# Nanobody edits at the interface with putative acetyltransferase EpsM

Target, putative acetyltransferase EpsM from Peptococcaceae: MNTKKIAIVGAGGFGREVLWLIRECNDYATEKTGKPLYTVVGFITNEAGDKGHLLCDEPVLGSYDWFSAHRDTYALCAVGNPRTRFSVVRHLSDVGVRFASVIHPSARVSRYVEIGEGSVVCAGAILTTQVKVGKHVHINLNSTIGHDVVIGDYSTIAPGVNISGNVLIGPGCDLGTNCAIIQGLRIGSGVTVGAGAVVHRDVDANTVSVGVPAKAIKTLAKFEMPD

Starting nanobody, numbered sequentially along the chain: QVQLQESGGGLVQAGDSLRLSCAASGRTYGILASGWFRQAPGKEREFVAGISWFGGSTHYADFVKGRFTISRDNVKNTVYLQMNSLKPEDTAVYYCAALPVSESSSRADDYDYWGQGTQVTVSS

This is the structural model for those sequences.
Amino acid sequence: MNTKKIAIVGAGGFGREVLWLIRECNDYATEKTGKPLYTVVGFITNEAGDKGHLLCDEPVLGSYDWFSAHRDTYALCAVGNPRTRFSVVRHLSDVGVRFASVIHPSARVSRYVEIGEGSVVCAGAILTTQVKVGKHVHINLNSTIGHDVVIGDYSTIAPGVNISGNVLIGPGCDLGTNCAIIQGLRIGSGVTVGAGAVVHRDVDANTVSVGVPAKAIKTLAKFEMPD
Amino acid sequence: QVQLQESGGGLVQAGDSLRLSCAASGRTYGILASGWFRQAPGKEREFVAGISWFGGSTHYADFVKGRFTISRDNVKNTVYLQMNSLKPEDTAVYYCAALPVSESSSRADDYDYWGQGTQVTVSS
């Protein structure tokens, strides 16, 4: 059985963490079955001058047009910024690129969880019950997702985020490291929550909220998500 | 991570039934979206049936309509393929597969996890 070929889109810090995530998936699979699951072929960037450089022993293959000559290779978008990730994924989708989804072996995901295409679940993440994770969502290291949570497409859940039960998170959100969201809240699309913030009330779309308790301090451009 | 192991294959007569099992083990995924594929000698691997993760939605290749049923037992982490009214052209190695998304796919390349396969031989 051939491995699934993956090119990691985005060569920044998170891209290198995704590479390591995939290697740990392979180590676990090899230990259990004698065979890896994935072949990482390299990184894709939007910088033409990066081609040929090695990152963590994997080559930078070129820009997005690399996929046109490599149609058997899946993309995994590791661009952390939700708005940028949406733009990148839309371009790749428009030309027929297919996307991989990966879950770290140490993540605890109940059988009552739904996970959309292109999403990444990192080490130590805990997704409890009746959780719906959208497409191209990043759930980073040690984050916890309570019961009946919905996470909209393209949202980034940074490390150590704690989301209580019955929270609805819109698409394109960026939830900062170690922020906490209490039970039963609605977080609008395109919201950014500052690191360490405690969200105790609903958050209007396209705002930045920071602090304890979190307060809106800025309005952002509307997150463009076609219905 | 999920490890898949098929069982229940064998040699049968045309018109007989078999039930294939695919036991999933490993990390906490339970049973992901799953599918059955088959490969006859000299032919490409082809989709047989798929079942979604939680909701249990199923779909089938046209050639098996009405004869095969995919199902799952979430407590046992096992996916089944009930094959009735078997024909010699059903002779193949049958593979179970899974992927870490909720919707199954008819495209083999979309699947991450594969079993070793179990031989089904239908004599006339």
């Amino acid at each position: 059985m051939n491995t699934k070929k993956i090119a990691i889109v985005g060569a920044g810090g998170f891209g290198r963490e995704v590479l390591w995530l995939i290697r740990e998936c392979n180590d676990y699979a090899t230990e259990k079955t004698g065979k890896p699951l994935y072949t990482v072929v390299g990184f894709i960037t939007n910088e033409a001058g990066d081609k040929g450089h090695l990152l963590c022993d994997e080559p930078v293959l070129g820009s997005y047009d690399w996929f046109s000559a490599h149609r058997d290779t899946y993309a995994l978008c590791a661009v952390g910024n939700p708005r940028t990730r949406f733009s990148v994924v839309r371009h790749l989708s428009d030309v027929g690129v297919r996307f991989a989804s990966v879950i770290h072996p140490s993540a605890r995901v109940s059988r009552y969880v739904e996970i959309g295409e292109g999403s990444v679940v990192c080490a130590g993440a805990i997704l409890t019950t009746q959780v719906k994770v959208g497409k191209h969502v990043h759930i980073n290291l040690n984050s916890t997702i309570g019961h009946d949570v919905v996470i909209g497409d393209y949202s980034t859940i940074a490390p150590g985020v704690n989301i209580s039960g019955n929270v609805l998170i819109g698409p394109g959100c960026d939830l900062g490291t170690n922020c906490a969201i209490i039970q039963g809240l609605r977080i609008g699309s395109g919201v950014t929550v500052g690191a360490g913030a405690v969200v105790h009330r609903d958050v209007d779309a396209n705002t930045v909220s920071v602090g304890v308790p979190a307060k809106a301090i800025k309005t952002l451009a509307k997150f463009e998500m076609p219905d | 991570q999920v490890q898949l192991q098929e069982s229940g294959g064998g040699l049968v007569q045309a018109g007989d039934s078999l039930r294939l099992s695919c036991a999933a083990s490993g990390r906490t995924y339970g049973i992901l979206a799953s599918g059955w594929f088959r490969q006859a000698p000299g032919k490409e691997r082809e989709f047989v049936a798929g079942i979604s993760w939680f909701g249990g939605s199923t779909h089938y290749a046209d050639f098996v309509k009405g004869r095969f049923t995919i199902s799952r037992d979430n407590v046992k982490n096992t996916v089944y393929l009930q094959m009735n009214s078997l024909k010699p052209e059903d002779t193949a190695v049958y593979y179970c597969a899974a992927l870490p998304v909720s919707e199954s796919s008819s495209r083999a390349d979309d699947y991450d996890y594969w079993g070793q396969g179990t031989q089904v031989t239908v004599s006339s």

All structures were generated by modelling, and effects on binding were predicted from them, not measured.

## CDR contacts across the target surface

With Y29->V/F54->Y, predicted binding went down. In the parent sequence, here the starting nanobody, Y29 in CDR1 packed against target I103 and F54 in CDR2 against target Y112. The variant could not be placed reliably, so its contacts were unknown.

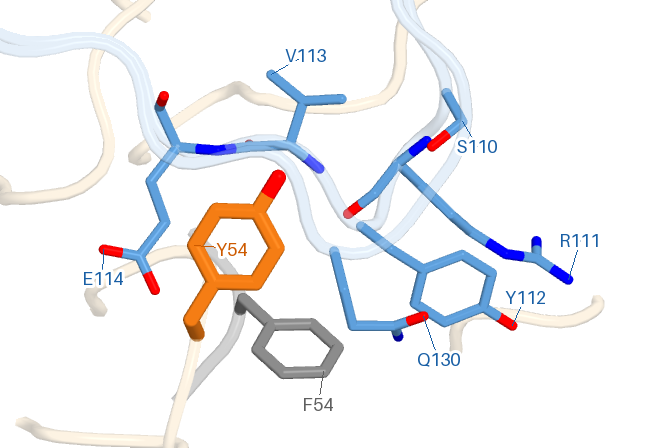
F54->Y overlaid on the parent pose near target Y112 and Q130, with the old side chain gray, the new one orange and target residues blue. The close-ups each come from a single predicted structure, whose polar contacts are dashed; the text goes by what most predictions agree on, which may be fewer bonds.

When P100->R/D110->E was introduced into CDR3, the modelled complex was weaker. P100 had rested on target S101 and I103, while D110 had hydrogen-bonded to target K4 and Y74 and formed a salt bridge with target R98. No dependable pose emerged. Glutamate preserves the charge, but its extra length may have misaligned this network.

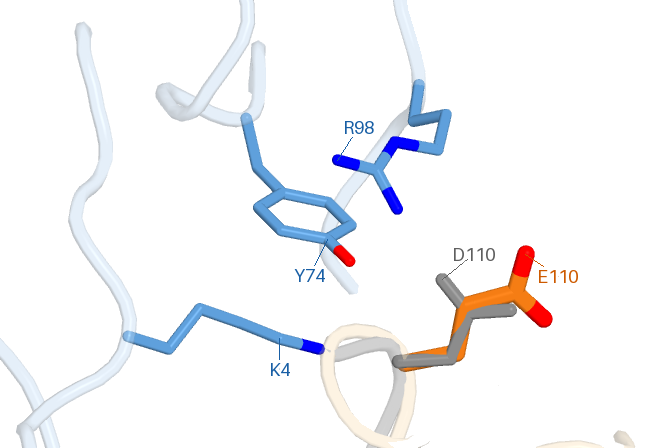
D110->E overlaid on the parent pose beside target K4, Y74 and R98.

Versus the parent sequence, D109->Y/D112->I in CDR3 was predicted to bind worse. The backbone of D109 had bonded to target Y74, and D112 had made a salt bridge with target K4 and a hydrogen bond to target Y38. The variant's placement was uncertain, but isoleucine can supply neither of those side-chain bonds.

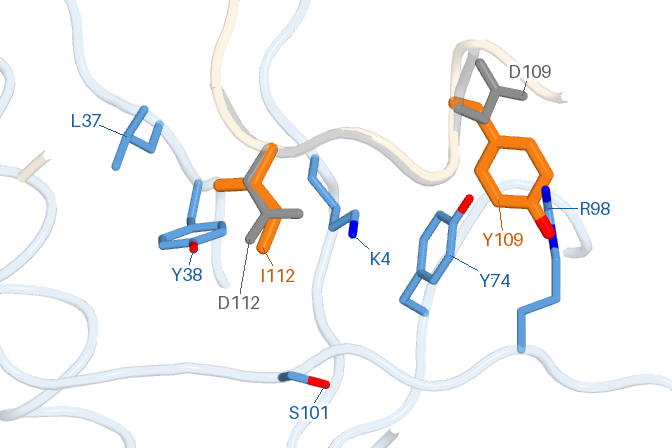
D109->Y/D112->I overlaid on the parent pose near target K4, Y38 and Y74.

Under V101->I/R107->W, also in CDR3, computed affinity moved downward. V101 had only grazed the target around I115 and G116, and R107 had packed against target R98 despite their shared charge. Removing that possible repulsion was not enough in this pairing, which gave no trustworthy pose.

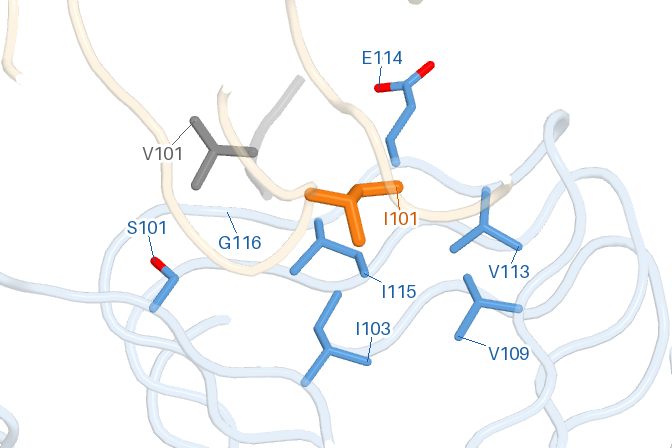
V101->I overlaid on the parent pose near target S101, I115 and G116.

With R27->K/Y111->H, affinity was expected to decrease. R27 in CDR1 had hydrogen-bonded to the backbone of target P105 and S106, whereas Y111 in CDR3 had brushed target K4. Lysine may not reproduce arginine's spread of hydrogen-bond donors, though the binding geometry remained unresolved.

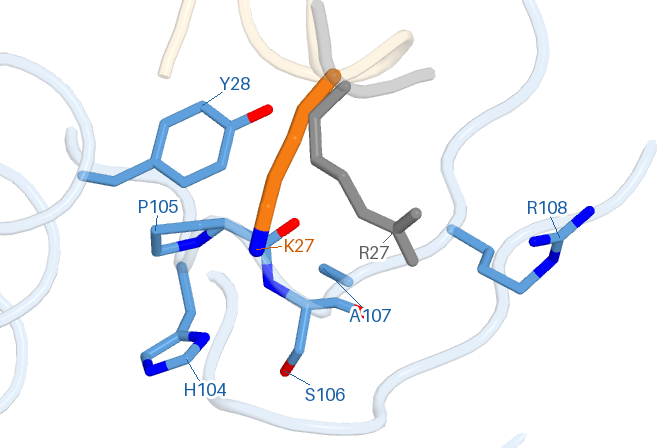
R27->K overlaid on the parent pose beside target P105, S106 and R108.

The binding prediction for P100->G/S102->L in CDR3 was a loss. Glycine removed the ring that had lain against target S101 and I103, and leucine replaced a serine bonded to the backbone of target I115. Either could have unsettled the loop, and no reliable arrangement was found.

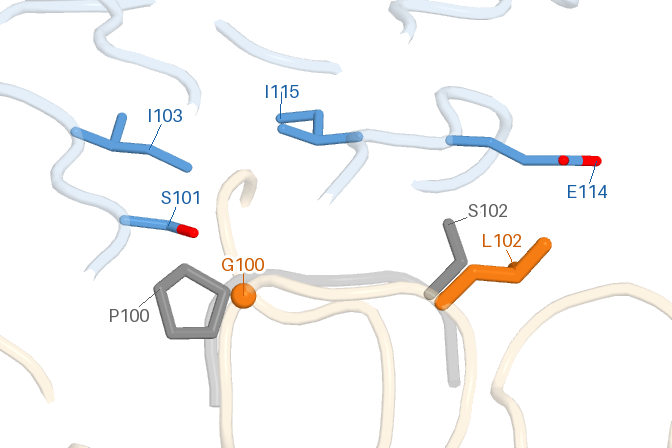
P100->G/S102->L overlaid on the parent pose near target I103, E114 and I115.

## CDR1, CDR2 and the target's 103–114 stretch

With Y29->R/F54->E, predicted binding fell. Charged side chains replaced the rings that had contacted target I103 and Y112. The pose was uncertain, but a glutamate near target E114 could have been unfavorable.

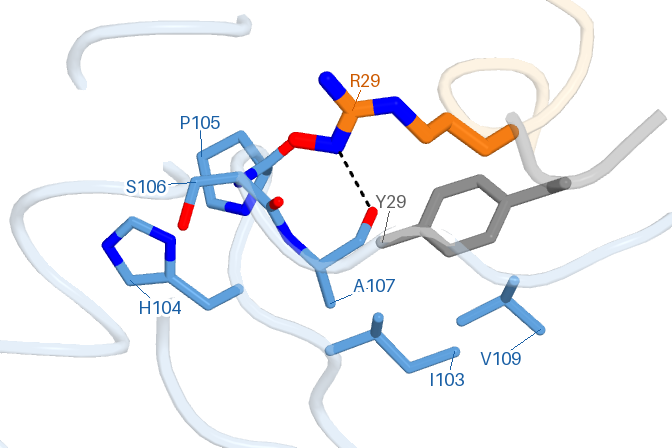
Y29->R near target I103, P105 and V109.

When W53->L was introduced into CDR2, the modelled complex was weaker. W53 had packed on target R111 and hydrogen-bonded to the backbone of target R111 and V113. No convincing pose resulted, but this lone edit suggested a need for tryptophan's broad ring or its hydrogen-bond donor, both absent from leucine.

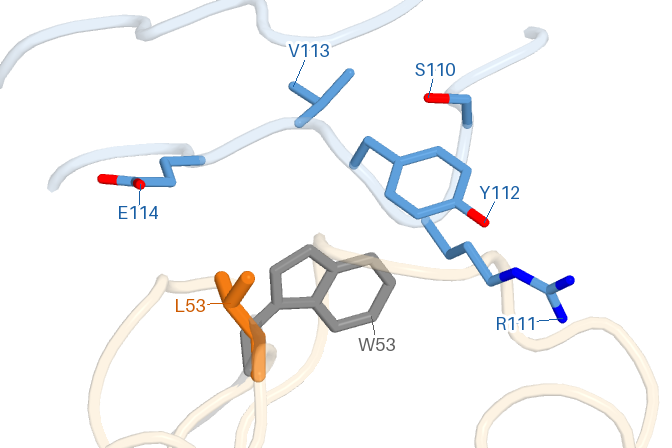
W53->L overlaid on the parent pose beside target R111 and V113.

Versus the parent sequence, G55->K in CDR2 was predicted to bind far better. Glycine had made no consistent contact, whereas lysine packed against target E114 and formed a salt bridge with it. Neighboring F54 gained contact with target V113, and Y29 shifted from target I103 to R108. Lysine's reach and complementary charge plausibly drove the gain, and the edit was carried forward.

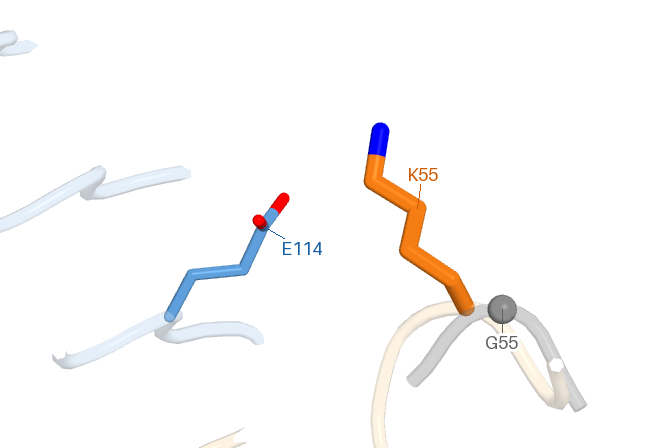
G55->K beside target E114.

Under R27->N/G30->M in CDR1, computed affinity moved sharply downward. N27 hydrogen-bonded to target Y28 but gave up arginine's packing and backbone bond at target P105. M30 packed on target I103 and P105, where glycine had made little contact. Several other contacts also appeared, so the contacts did not readily explain the loss.

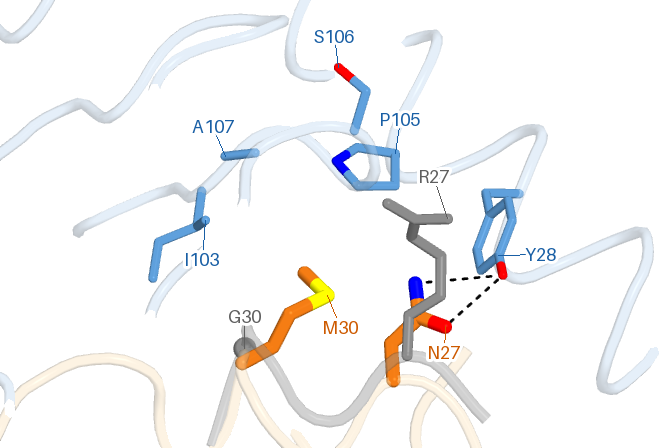
R27->N/G30->M near target Y28, I103 and P105.

When Y29->V/F54->Y was retested on the K55 parent sequence, affinity was expected to increase. V29 packed on target P105, A107 and V109, whereas tyrosine had contacted target R108 and V109. Y54 kept phenylalanine's packing on target Y112, V113, E114 and Q130, and added a hydrogen bond to the last. K55 lost its salt bridge, so that bond appeared dispensable. Both edits were retained. The same pair had fared worse with G55, suggesting that K55 supported a pose in which it could help.

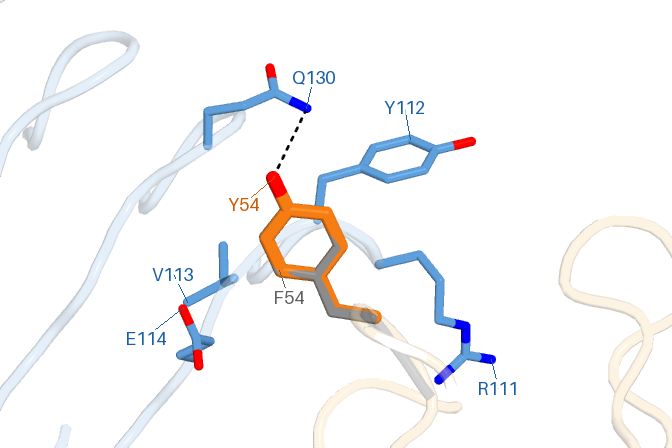
F54->Y among target Y112, V113, E114 and Q130.

The binding prediction for V29->G/A33->S in CDR1 was a gain. G29 gave up valine's packing and only skimmed target I103 and V109, while binder position 33 had no stable contact before or after. However, the backbone of binder T28 now bonded to target R111, and binder L32 packed on target V113. The benefit may have come from CDR1 settling differently, and both edits joined the parent sequence.

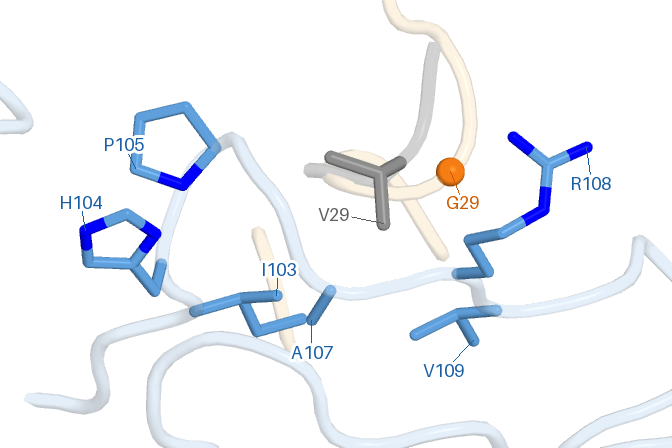
V29->G near target I103, P105 and V109.

## CDR3 and the target's strands

With G29->F/R107->P, predicted binding dropped steeply, and the variant could not be positioned with confidence. Phenylalanine restored bulk to CDR1 near target I103 and V109, while proline constrained CDR3 and removed the arginine that had lain against target R98. Either could have distorted its loop.

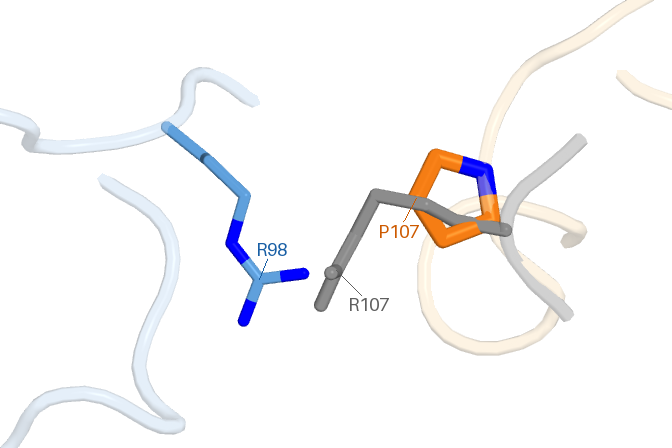
R107->P overlaid on the parent pose beside target R98.

When L99->E/Y111->P was introduced into CDR3, the modelled complex was much weaker. Neither original residue had consistently touched the target. The nanobody adopted a different pose, with E99 forming a salt bridge to target R83 and P111 making no lasting contact. The replaced residues may have supported the loop's shape.

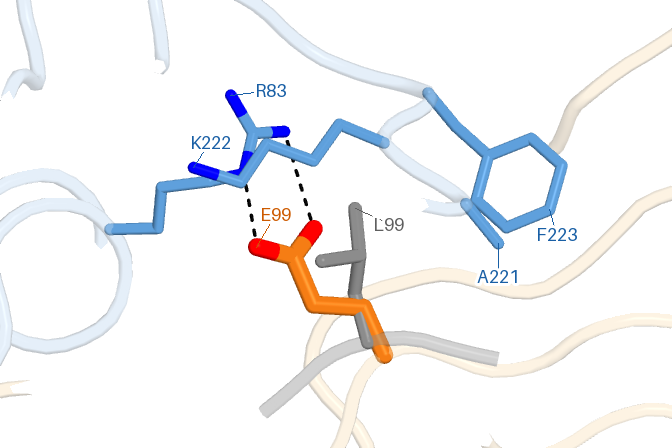
L99->E near target R83 and F223, with the parent binder overlaid on the new pose.

Versus the parent sequence, S102->R/D109->N in CDR3 was predicted to bind far worse. N109 retained the backbone bond to target Y74. R102 kept the backbone pairing with target I115 but lost serine's side-chain bond to it. Binder L32 and Y54 also lost contact with target V113, suggesting that arginine's bulk disturbed the neighboring loops, although the two edits were not separated.

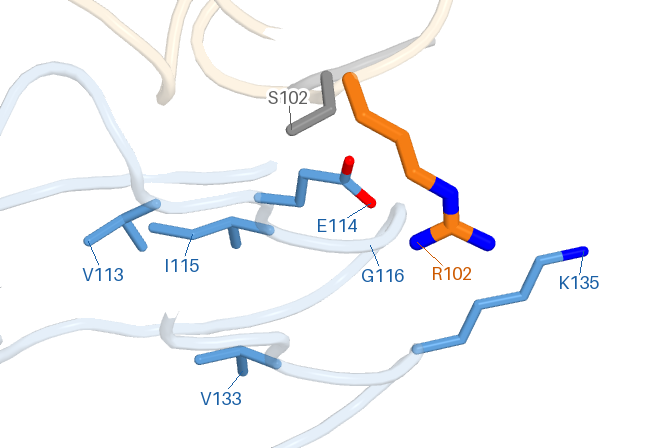
S102->R near target V113, E114 and I115.

## CDR2 and the target's 112–115 segment

Under Y54->F/S102->M, computed affinity moved far downward. F54 still packed on target Y112 and E114, but no longer on V113 or Q130. M102 touched target E114 yet lost both hydrogen bonds to target I115. The backbone bonds from binder T28 and I31 to target R111 also disappeared, so the disruption extended beyond either edited position.

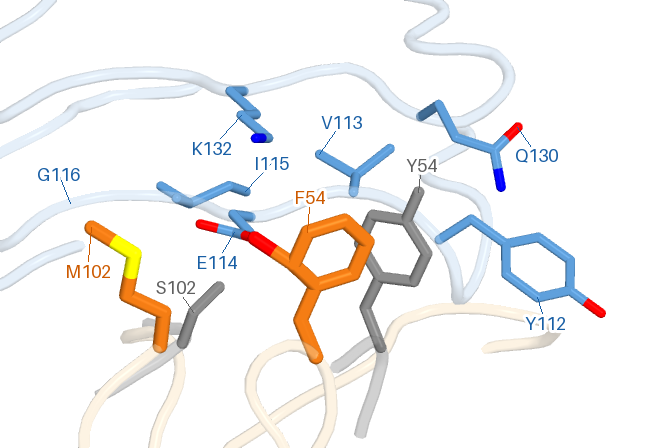
Y54->F/S102->M near target Y112, E114, I115 and Q130.

With Y54->R alone, affinity was expected to decrease greatly. Arginine kept contact with target Y112, E114 and Q130 and added a salt bridge to target E114, but lost the packing on target V113. The site appeared to favor an aromatic ring over another complementary charge.

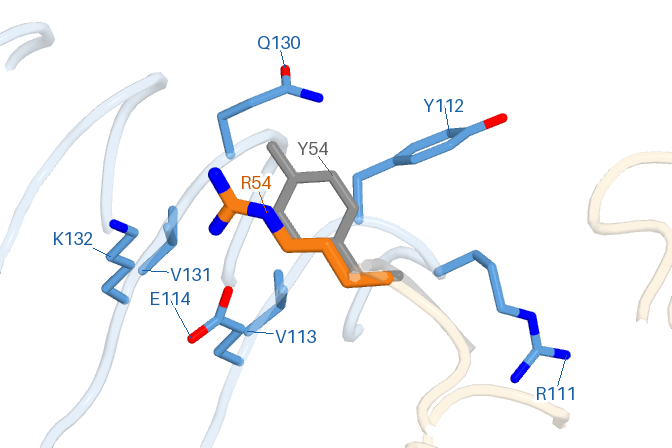
Y54->R among target Y112, V113, E114 and Q130.

## The overall interface

The best design carried Y29->G/A33->S/F54->Y/G55->K. It was predicted to bind far better than the starting nanobody, with a confidently modelled interface.

Final sequence: QVQLQESGGGLVQAGDSLRLSCAASGRTGGILSSGWFRQAPGKEREFVAGISWYKGSTHYADFVKGRFTISRDNVKNTVYLQMNSLKPEDTAVYYCAALPVSESSSRADDYDYWGQGTQVTVSS

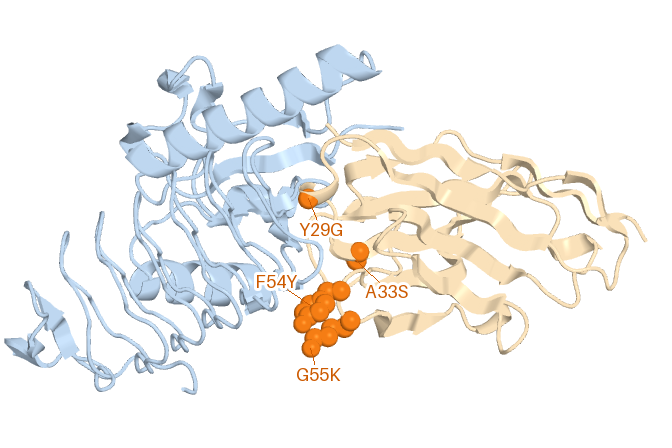
The final complex, with the target pale blue, the binder pale orange and side chains differing from the start as orange spheres.

## What the target wants from a binder

The predictions favored a CDR2 with tryptophan at 53 against target R111, tyrosine at 54 across target Y112, V113, E114 and Q130, and lysine at 55 beside target E114. Single edits supported each choice. With K55 present, they also favored a small residue at binder position 29, in a CDR1 whose backbone bonded to target R111 and whose R27 lay against target P105.

In CDR3, the predictions favored keeping P100 against target I103, a small hydrogen-bonding S102 at target I115, and D110 and D112 opposite target R98 and K4. These preferences, like those in CDR1, rested on paired edits.

The modelled results argued against bulky residues at binder position 102, charges at 54, new prolines in CDR3, and trading established packing for an extra salt bridge.